# Minibinder variants against a DUF2255 family protein

The target was a bacterial DUF2255 family protein.

Target sequence: MSRIRTILALSVIALSMSACSRPFVFFPGGQLAGEVAPPPADWSFTDEISTIQIETNPADPYSVNIWVLELEGALYLHAGANRAAWVEHLEADPRLRIKVDETIYELVSARVTDADEFARFAEKYEEKYGGRPRNENIAEIYLLRLTNR

Starting binder: MAEKRLRELFQELMRDVFSGKNPKEARKKFLKKAEPYLKGADKEIKKLSEEAKEEAKKYGGDPEIVEFYEDLILKEIKKLQ

Here is the predicted structure of the unmutated complex.
């Protein structure tokens, strides 16, 4: 058992090294590991956190790294105009889990369609990340507000 | 030569950002190290960004972060003209 796992791990490392450069950290995960806790009353501590993990598609869990933004008591996820797999998952089932540091929170998503809400998101996004979202056309973008279940 | 080094630095930037390091500090570190290689590198940056977006889509990552940094770096290259 351990030799098989070692060979697979060495094969992945060797392939990465032999590809001229190491691959990007875009590997999706499955079910997130960690202790589940109730959502806090105040998400402002996430102002100091950029990348979190989210888990969508509960029947066959799928997880990715993504930037988070707190705005007016809620968390937001943003895919720009990219219809990513996690966006499609949330359209089918809006429930998700997020992992912030070592803690998992169970939340629900809703797509933002209000241009004024996007404008406030974009202003704080620029403040936090140092630039505005590439696409500001509310009809083309996927901005998701996360709330308690 | 310059393209190889720029690829290495761009990949370091992506690893830093996706591992949760402060995005502004990661950006500053990248621009400081990459500055000798950025003049005239707009085509190479677009190529690196397209490759990263394709990997993000393939593995379920978020291509929006890649697009964000592509725009930022291209603006910096324009300043060096």
């Amino acid at each position: 058992m351990s030799r098989i796992r070692t060979i697979l791990a060495l094969s992945v490392i060797a392939l990465s090294m032999s590809a001229c450069s190491r691959p990007f950290v875009f590997f999706p995960g499955g079910q997130l590991a960690g202790e589940v806790a109730p959502p806090p009353a105040d998400w402002s501590f996430t102002d100091e956190i950029s990348t979190i993990q989210i888990e969508t598609n509960p029947a066959d869990p799928y997880s990715v790294n993504i930037w988070v933004l707190e705005l007016e008591g809620a968390l937001y996820l943003h895919a720009g105009a990219n219809r990513a797999a996690w966006v499609e998952h949330l359209e089918a089932d809006p429930r998700l889990r997020i992992k912030v540091d070592e803690t998992i929170y169970e939340l629900v998503s809703a797509r933002v369609t209000d241009a004024d809400e996007f404008a406030r998101f974009a202003e704080k996004y620029e403040e936090k990340y140092g630039g505005r979202p590439r696409n500001e056309n509310i009809a083309e973008i996927y901005l998701l507000r996360l709330t308690n279940r | 030569m310059a393209e190889k080094r720029l690829r290495e630095l761009f990949q370091e930037l992506m690893r830093d950002v996706f591992s949760g390091k402060n995005p502004k500090e990661a950006r500053k570190k990248f621009l400081k190290k990459a500055e000798p290689y950025l003049k005239g590198a707009d085509k190479e940056i677009k190529k690196l960004s397209e490759e990263a977006k394709e990997e993000a889509k393939k593995y379920g990552g978020d291509p929006e972060i890649v697009e964000f940094y592509e725009d930022l770096i291209l603006k910096e290259i324009k300043k060096l003209q």

All structures and binding effects described here were computed, not measured.

## Around the target's Phe26 and Arg134

The first variant was Arg15→Leu/Glu67→Lys. In the starting binder, Arg15 rested on the target's Val25, and Glu67 formed a salt bridge with its Arg134. The swaps were predicted to make the binder far less sticky, so the starting design remained the template. No reliable complex emerged. A lysine facing Arg134 probably brought repulsion, though this pair could not separate the two effects.

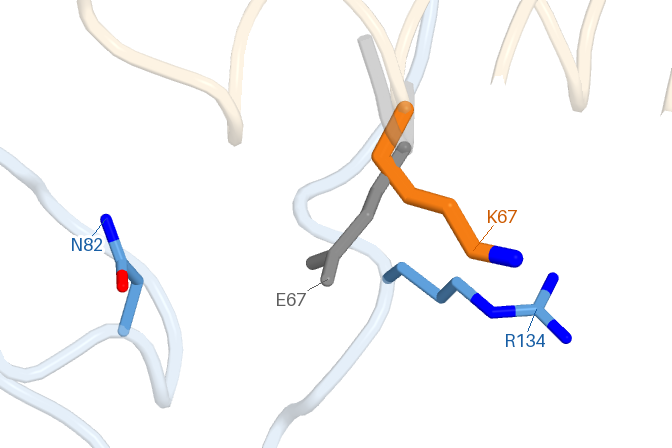
Glu67→Lys beside the target's Asn82 and Arg134, with the old side chain gray, the new one orange and target residues blue. Here and below, any dashes link polar atoms that lie close in one sampled model; only those that persist from model to model count as bonds in the text.

Glu55→Val/Tyr59→His changed helix 3, where Glu55 touched the target's Phe26 and Tyr59 touched Phe26 and Phe27. The pair was predicted to favor complex formation and became the template. Val55 lay against both phenylalanines, while His59 met Phe27 and Pro28 and hydrogen-bonded through its backbone to the target's Tyr62. Valine plausibly suited this greasy loop better than a charged glutamate, but neither swap was tested alone.

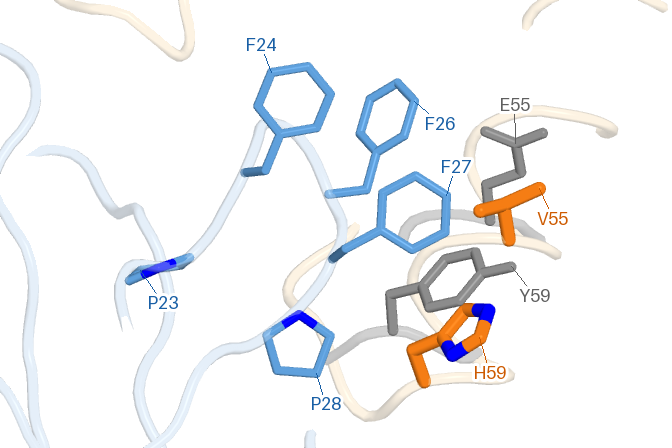
Glu55→Val/Tyr59→His with the target's Phe26, Phe27 and Pro28.

Ala56→Val/Glu70→Tyr replaced a small residue on the target's Phe26 and an acid paired with its Arg134. Checked in silico, this looked like a major downgrade. Val56 still met Phe26, but Tyr70 only grazed Arg134, and the binder's Lys24 left the target's Tyr129. The lost salt bridge or crowding by valine could have been responsible.

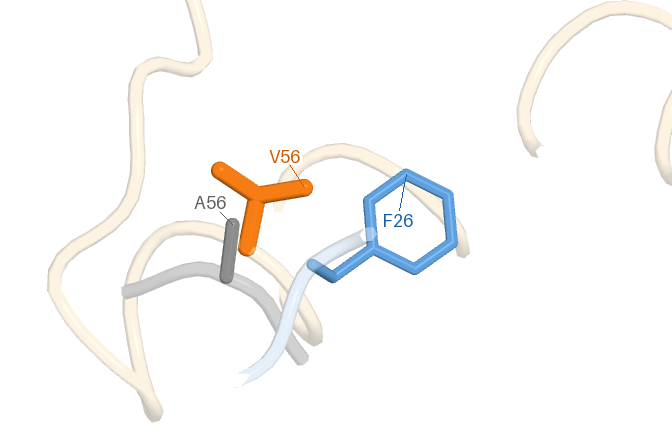
Ala56→Val beside the target's Phe26.

## The target's Trp67 face and its rim

Phe68→His altered a helix 4 residue nestled among the target's Trp67, Tyr125, Tyr129 and Gly131. The model marked it as probably a much worse binder. Histidine hydrogen-bonded to the Tyr129 backbone but lost Tyr125, and the binder's Lys24, Arg27 and His59 also lost contacts. A smaller, polar ring seemed a poor filling for this aromatic pocket.

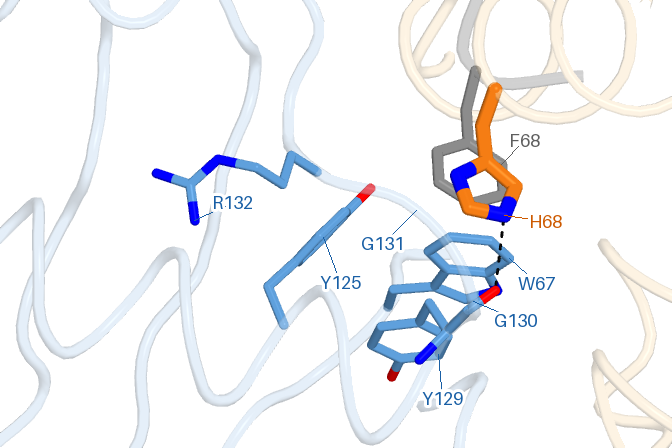
Phe68→His among the target's Trp67, Tyr125, Tyr129 and Gly131.

Gly20→His added a side chain to a binder loop that had only brushed the target's Ser50 and Thr51. Predicted binding moved sharply downward. His20 bonded to the Thr51 backbone, while the binder's Arg27 lost its bond to the target's Gly130. The loop may have needed glycine's flexibility, although the contacts did not explain so large a drop.

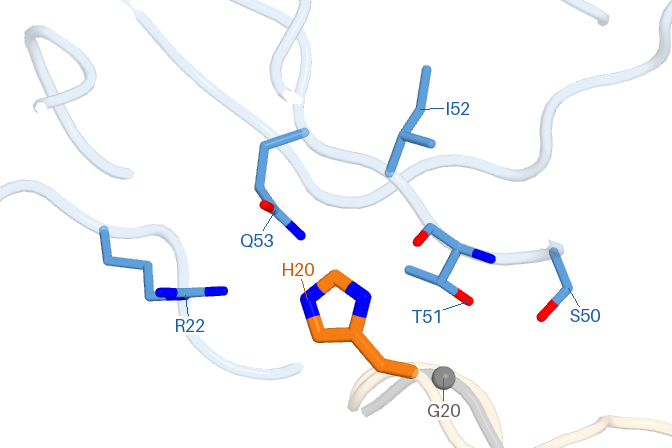
Gly20→His near the target's Ser50 and Thr51.

Pro23→Glu changed a helix 2 residue seated on the target's Ser50, Trp67 and Tyr129. With it in place, the binder was expected to bind more loosely. Glu23 kept those neighbors, and the binder's Lys21 gained a salt bridge to the target's Asp101, but Lys24 let go of the target's Glu127 and Tyr129. Proline's compact, rigid ring may have held this end of the helix in position.

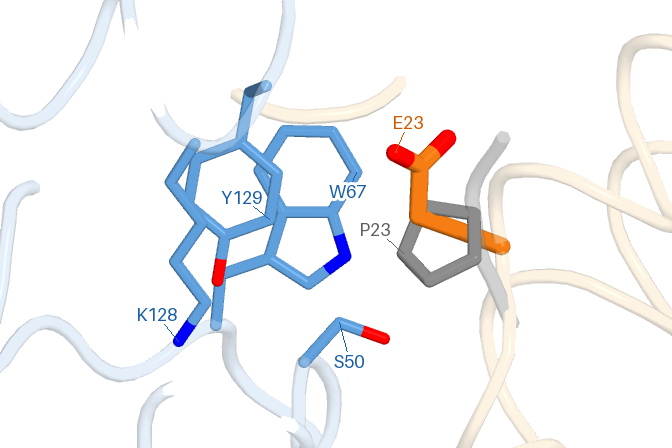
Pro23→Glu with the target's Ser50, Trp67 and Tyr129, the old binder laid onto the new pose.

## Helix 4 and the neighboring helices

Glu64→Arg/Glu70→Asp altered two binder acids: Glu64 lay on the target's His78 and Ala79, and Glu70 paired with its Arg134. The swaps left the binder far less sticky in the prediction, with no dependable pose. Arginine may have been unwelcome near the positive Arg134, or aspartate too short to reach it.

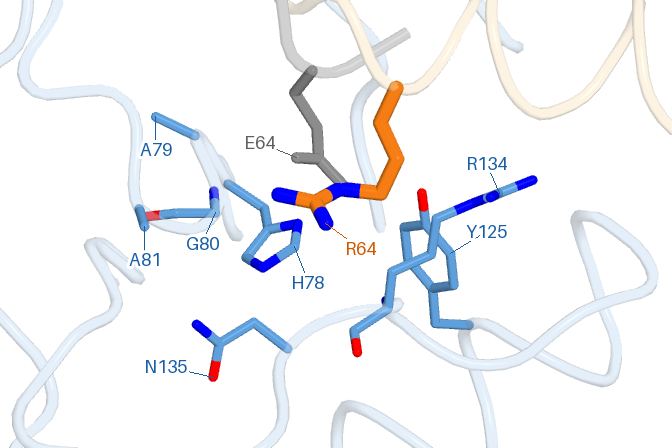
Glu64→Arg near the target's His78, Ala79 and Arg134.

Val17→Leu enlarged a helix 1 residue that touched the target's Trp67 and bonded through its backbone to Thr51. The swap was predicted to strongly disfavor complex formation. The model could not place the binder with confidence. Since both side chains are hydrophobic, the likely problem was leucine's extra length or different branching.

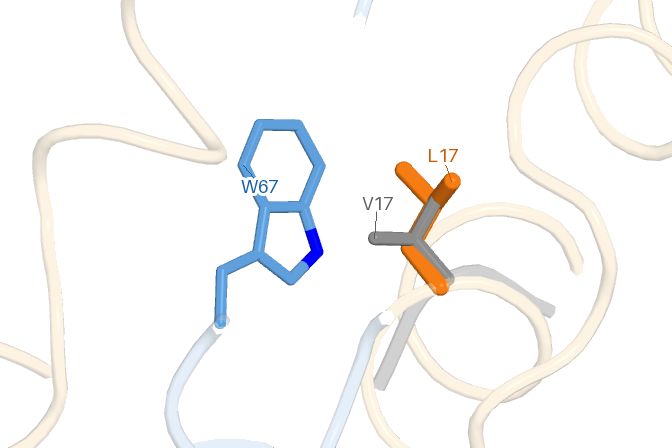
Val17→Leu beside the target's Trp67.

Glu67→Lys was then tried alone. In the template, Glu67 hydrogen-bonded to the target's Asn82 and lay against its Arg134. On computation, this looked like a severe downgrade. Again no trustworthy pose appeared, so the charge reversal was damaging even with the binder's Arg15 intact, probably through repulsion from Arg134.

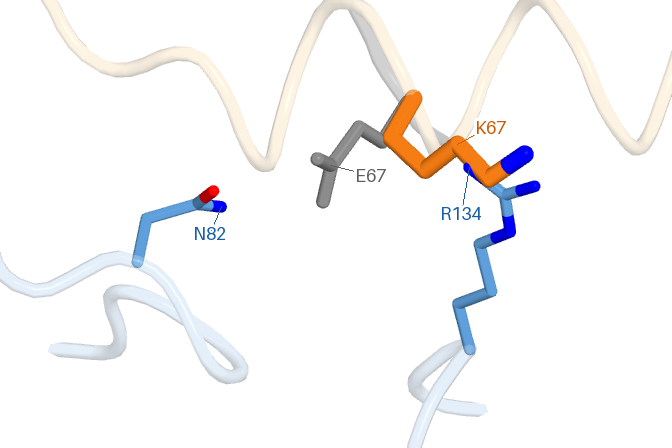
Glu67→Lys with the target's Asn82 and Arg134, the variant laid onto the earlier design's pose.

Arg27→Gly/Glu64→Arg removed a binder side chain bonded to the target's Gly130 backbone and reversed the charge beside its His78 and Ala79. The prediction was a much poorer binder. Gly27 made no lasting contact, whereas Arg64 kept its neighbors, reached Gly80 and bonded to the Ala79 backbone. Glycine may have loosened helix 2, and arginine at position 64 remained a suspect, though never isolated.

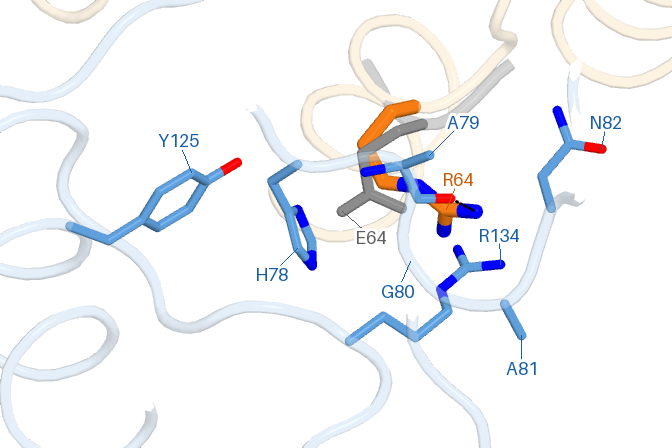
Glu64→Arg with the target's His78, Ala79 and Gly80.

Phe68→Ile put a branched aliphatic side chain where the ring had met the target's Trp67, Tyr125, Tyr129 and Gly131. Computed binding fell steeply. Ile68 missed Tyr129, and the binder's Lys24 and Arg27 lost contacts along the same edge. Hydrophobicity alone apparently could not replace phenylalanine's broad, flat ring.

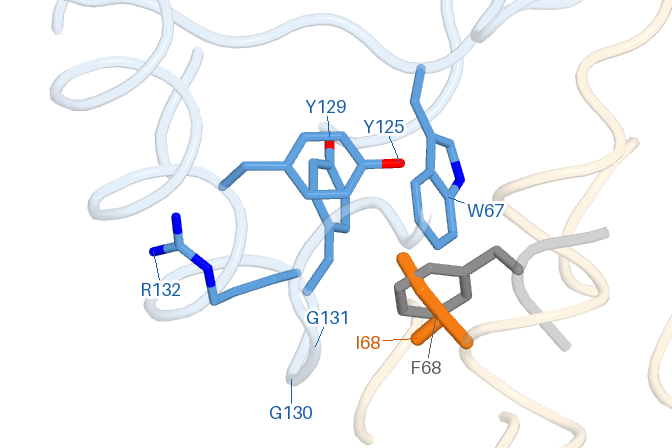
Phe68→Ile among the target's Trp67, Tyr125 and Tyr129.

## The binder's 60–62 loop and flanking contacts

Gly60→Lys changed the loop between helices 3 and 4, where glycine's backbone bonded to the target's Tyr62. With this swap, the binder was predicted to bind more tightly, and the variant became the template. Lys60 kept the bond and leaned on the target's Ala85, although the binder's His59 lost its own bond to Tyr62. The binder's Asp62 now engaged the target's Ala84 and Trp86, and Glu67 regained its salt bridge to Arg134. The benefit probably came from a better-seated loop as well as from the lysine's own contact.

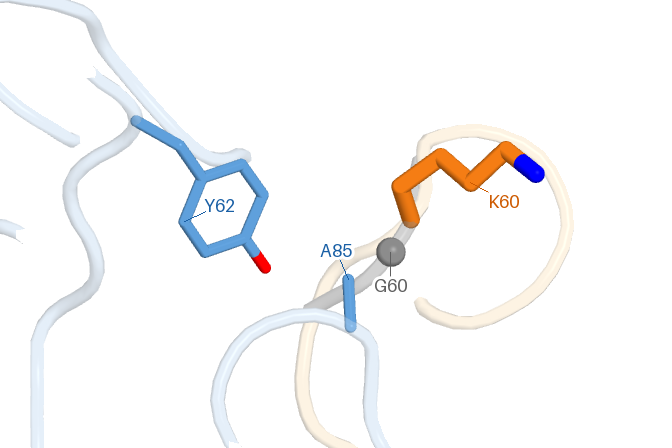
Gly60→Lys with the target's Tyr62 and Ala85.

Pro23→Leu/Glu70→Arg replaced the proline on the target's Ser50, Trp67 and Tyr129, along with an acid paired with its Arg134. The modelled binder became far less sticky. Leu23 kept those neighbors, but Arg70 set a positive charge beside Arg134. The pose shifted: helix 1 moved onto the target's Phe24, and the binder's Val17 and Phe18 lost established contacts. Repulsion and the missing proline could both have contributed.

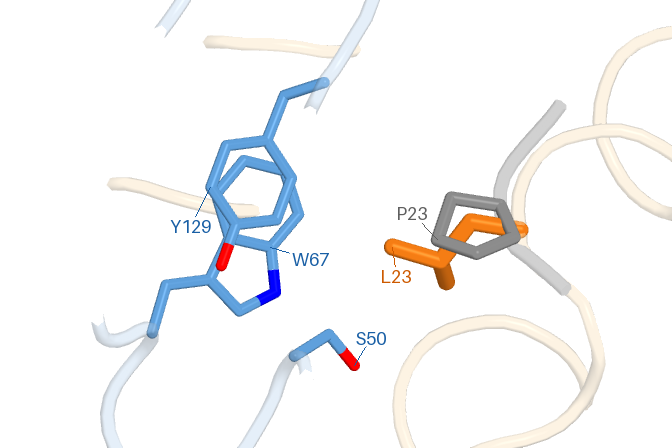
Pro23→Leu with the target's Ser50, Trp67 and Tyr129, the old binder laid onto the new pose.

Asp62→Thr/Phe68→Leu changed the binder's contact with the target's Ala84 and Trp86, and its ring in the aromatic pocket. Complex formation was predicted to be heavily disfavored. Thr62 met the target's Phe26 and Val64 instead, while Leu68 held only Trp67 and Tyr125. This fitted a need for phenylalanine, though losing the Trp86 hydrogen bond may also have mattered.

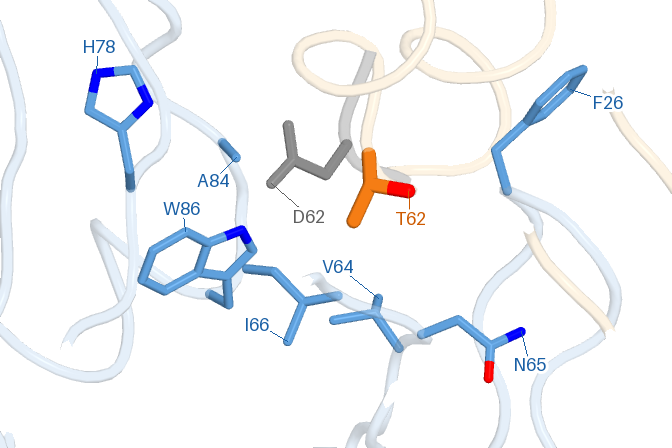
Asp62→Thr near the target's Phe26, Val64, Ala84 and Trp86.

His59→Gly/Glu67→Asp removed a side chain from the target's Phe27 and Pro28 and shortened the acid serving its Asn82 and Arg134. In silico, it looked like a large step down. Asp67 kept glutamate's contacts, but Gly59 hardly reached the target, and the binder's Glu64 lost a hydrogen bond to the target's His78. The emptied position 59 seemed the likelier cause, though the pair left that open.

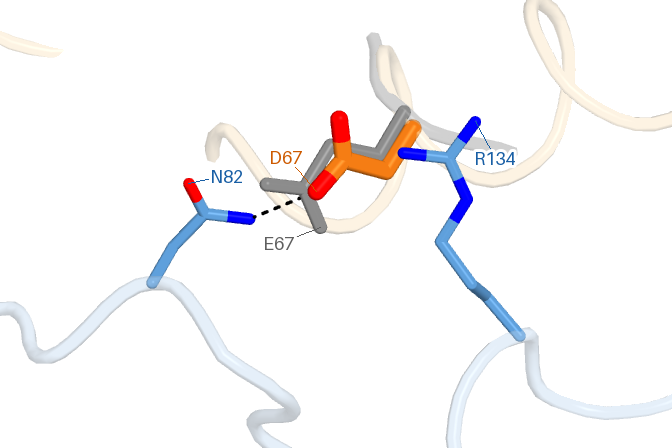
Glu67→Asp with the target's Asn82 and Arg134.

Pro23→His placed a polar ring where proline had sat on the target's Ser50, Trp67 and Tyr129. The model pointed to a much weaker binder. His23 added hydrogen bonds to the target's Ser50 and Lys128 but lost Trp67, and the binder's Lys24 again released Glu127 and Tyr129. New polar contacts apparently could not make up for proline's fit.

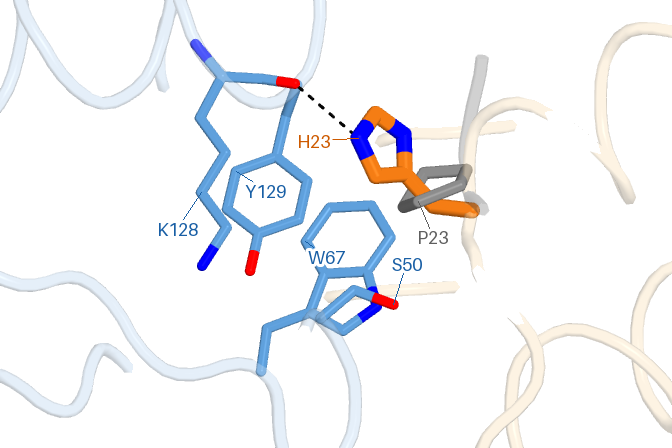
Pro23→His with the target's Ser50, Trp67, Lys128 and Tyr129.

## What the target wants from a binder

The best design carried Glu55→Val/Tyr59→His/Gly60→Lys. It was predicted to bind far better than the starting binder, with a confidently modelled interface.

Final binder: MAEKRLRELFQELMRDVFSGKNPKEARKKFLKKAEPYLKGADKEIKKLSEEAKEVAKKHKGDPEIVEFYEDLILKEIKKLQ

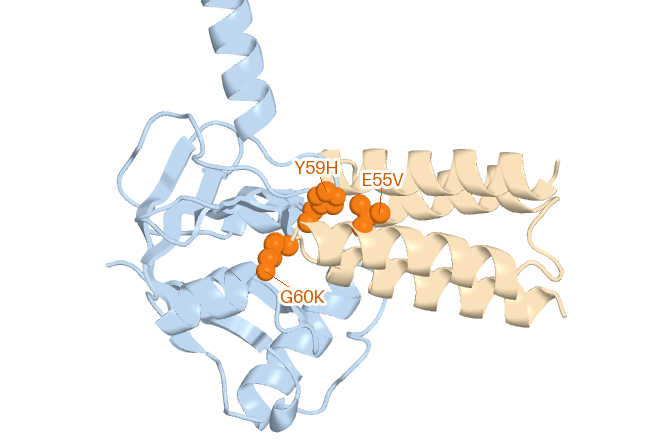
The final complex, with the target pale blue, the binder pale orange and side chains that differ from the start as orange spheres.

On the target's Trp67 and Tyr129 face, the predictions favored a large nonpolar ring at binder position 68, proline at 23 and a compact valine at 17, with glycine in the loop at 20. Against the target's Phe26–Pro28 loop, they favored valine at 55 together with histidine at 59, alongside the retained Phe18, Ala52 and Ala56. Lysine at 60 was preferred to glycine and brought the binder's Asp62 onto the target's Trp86.

Near the target's Arg134, the predictions favored an acidic helix 4, with glutamates at 64, 67 and 70 and the untested Asp71. Only position 67 was probed alone. The swaps to avoid were those that put positive charge on this face, replaced Phe68 or enlarged the close-fitting residues at 17, 20 and 23, even when they offered a new hydrogen bond.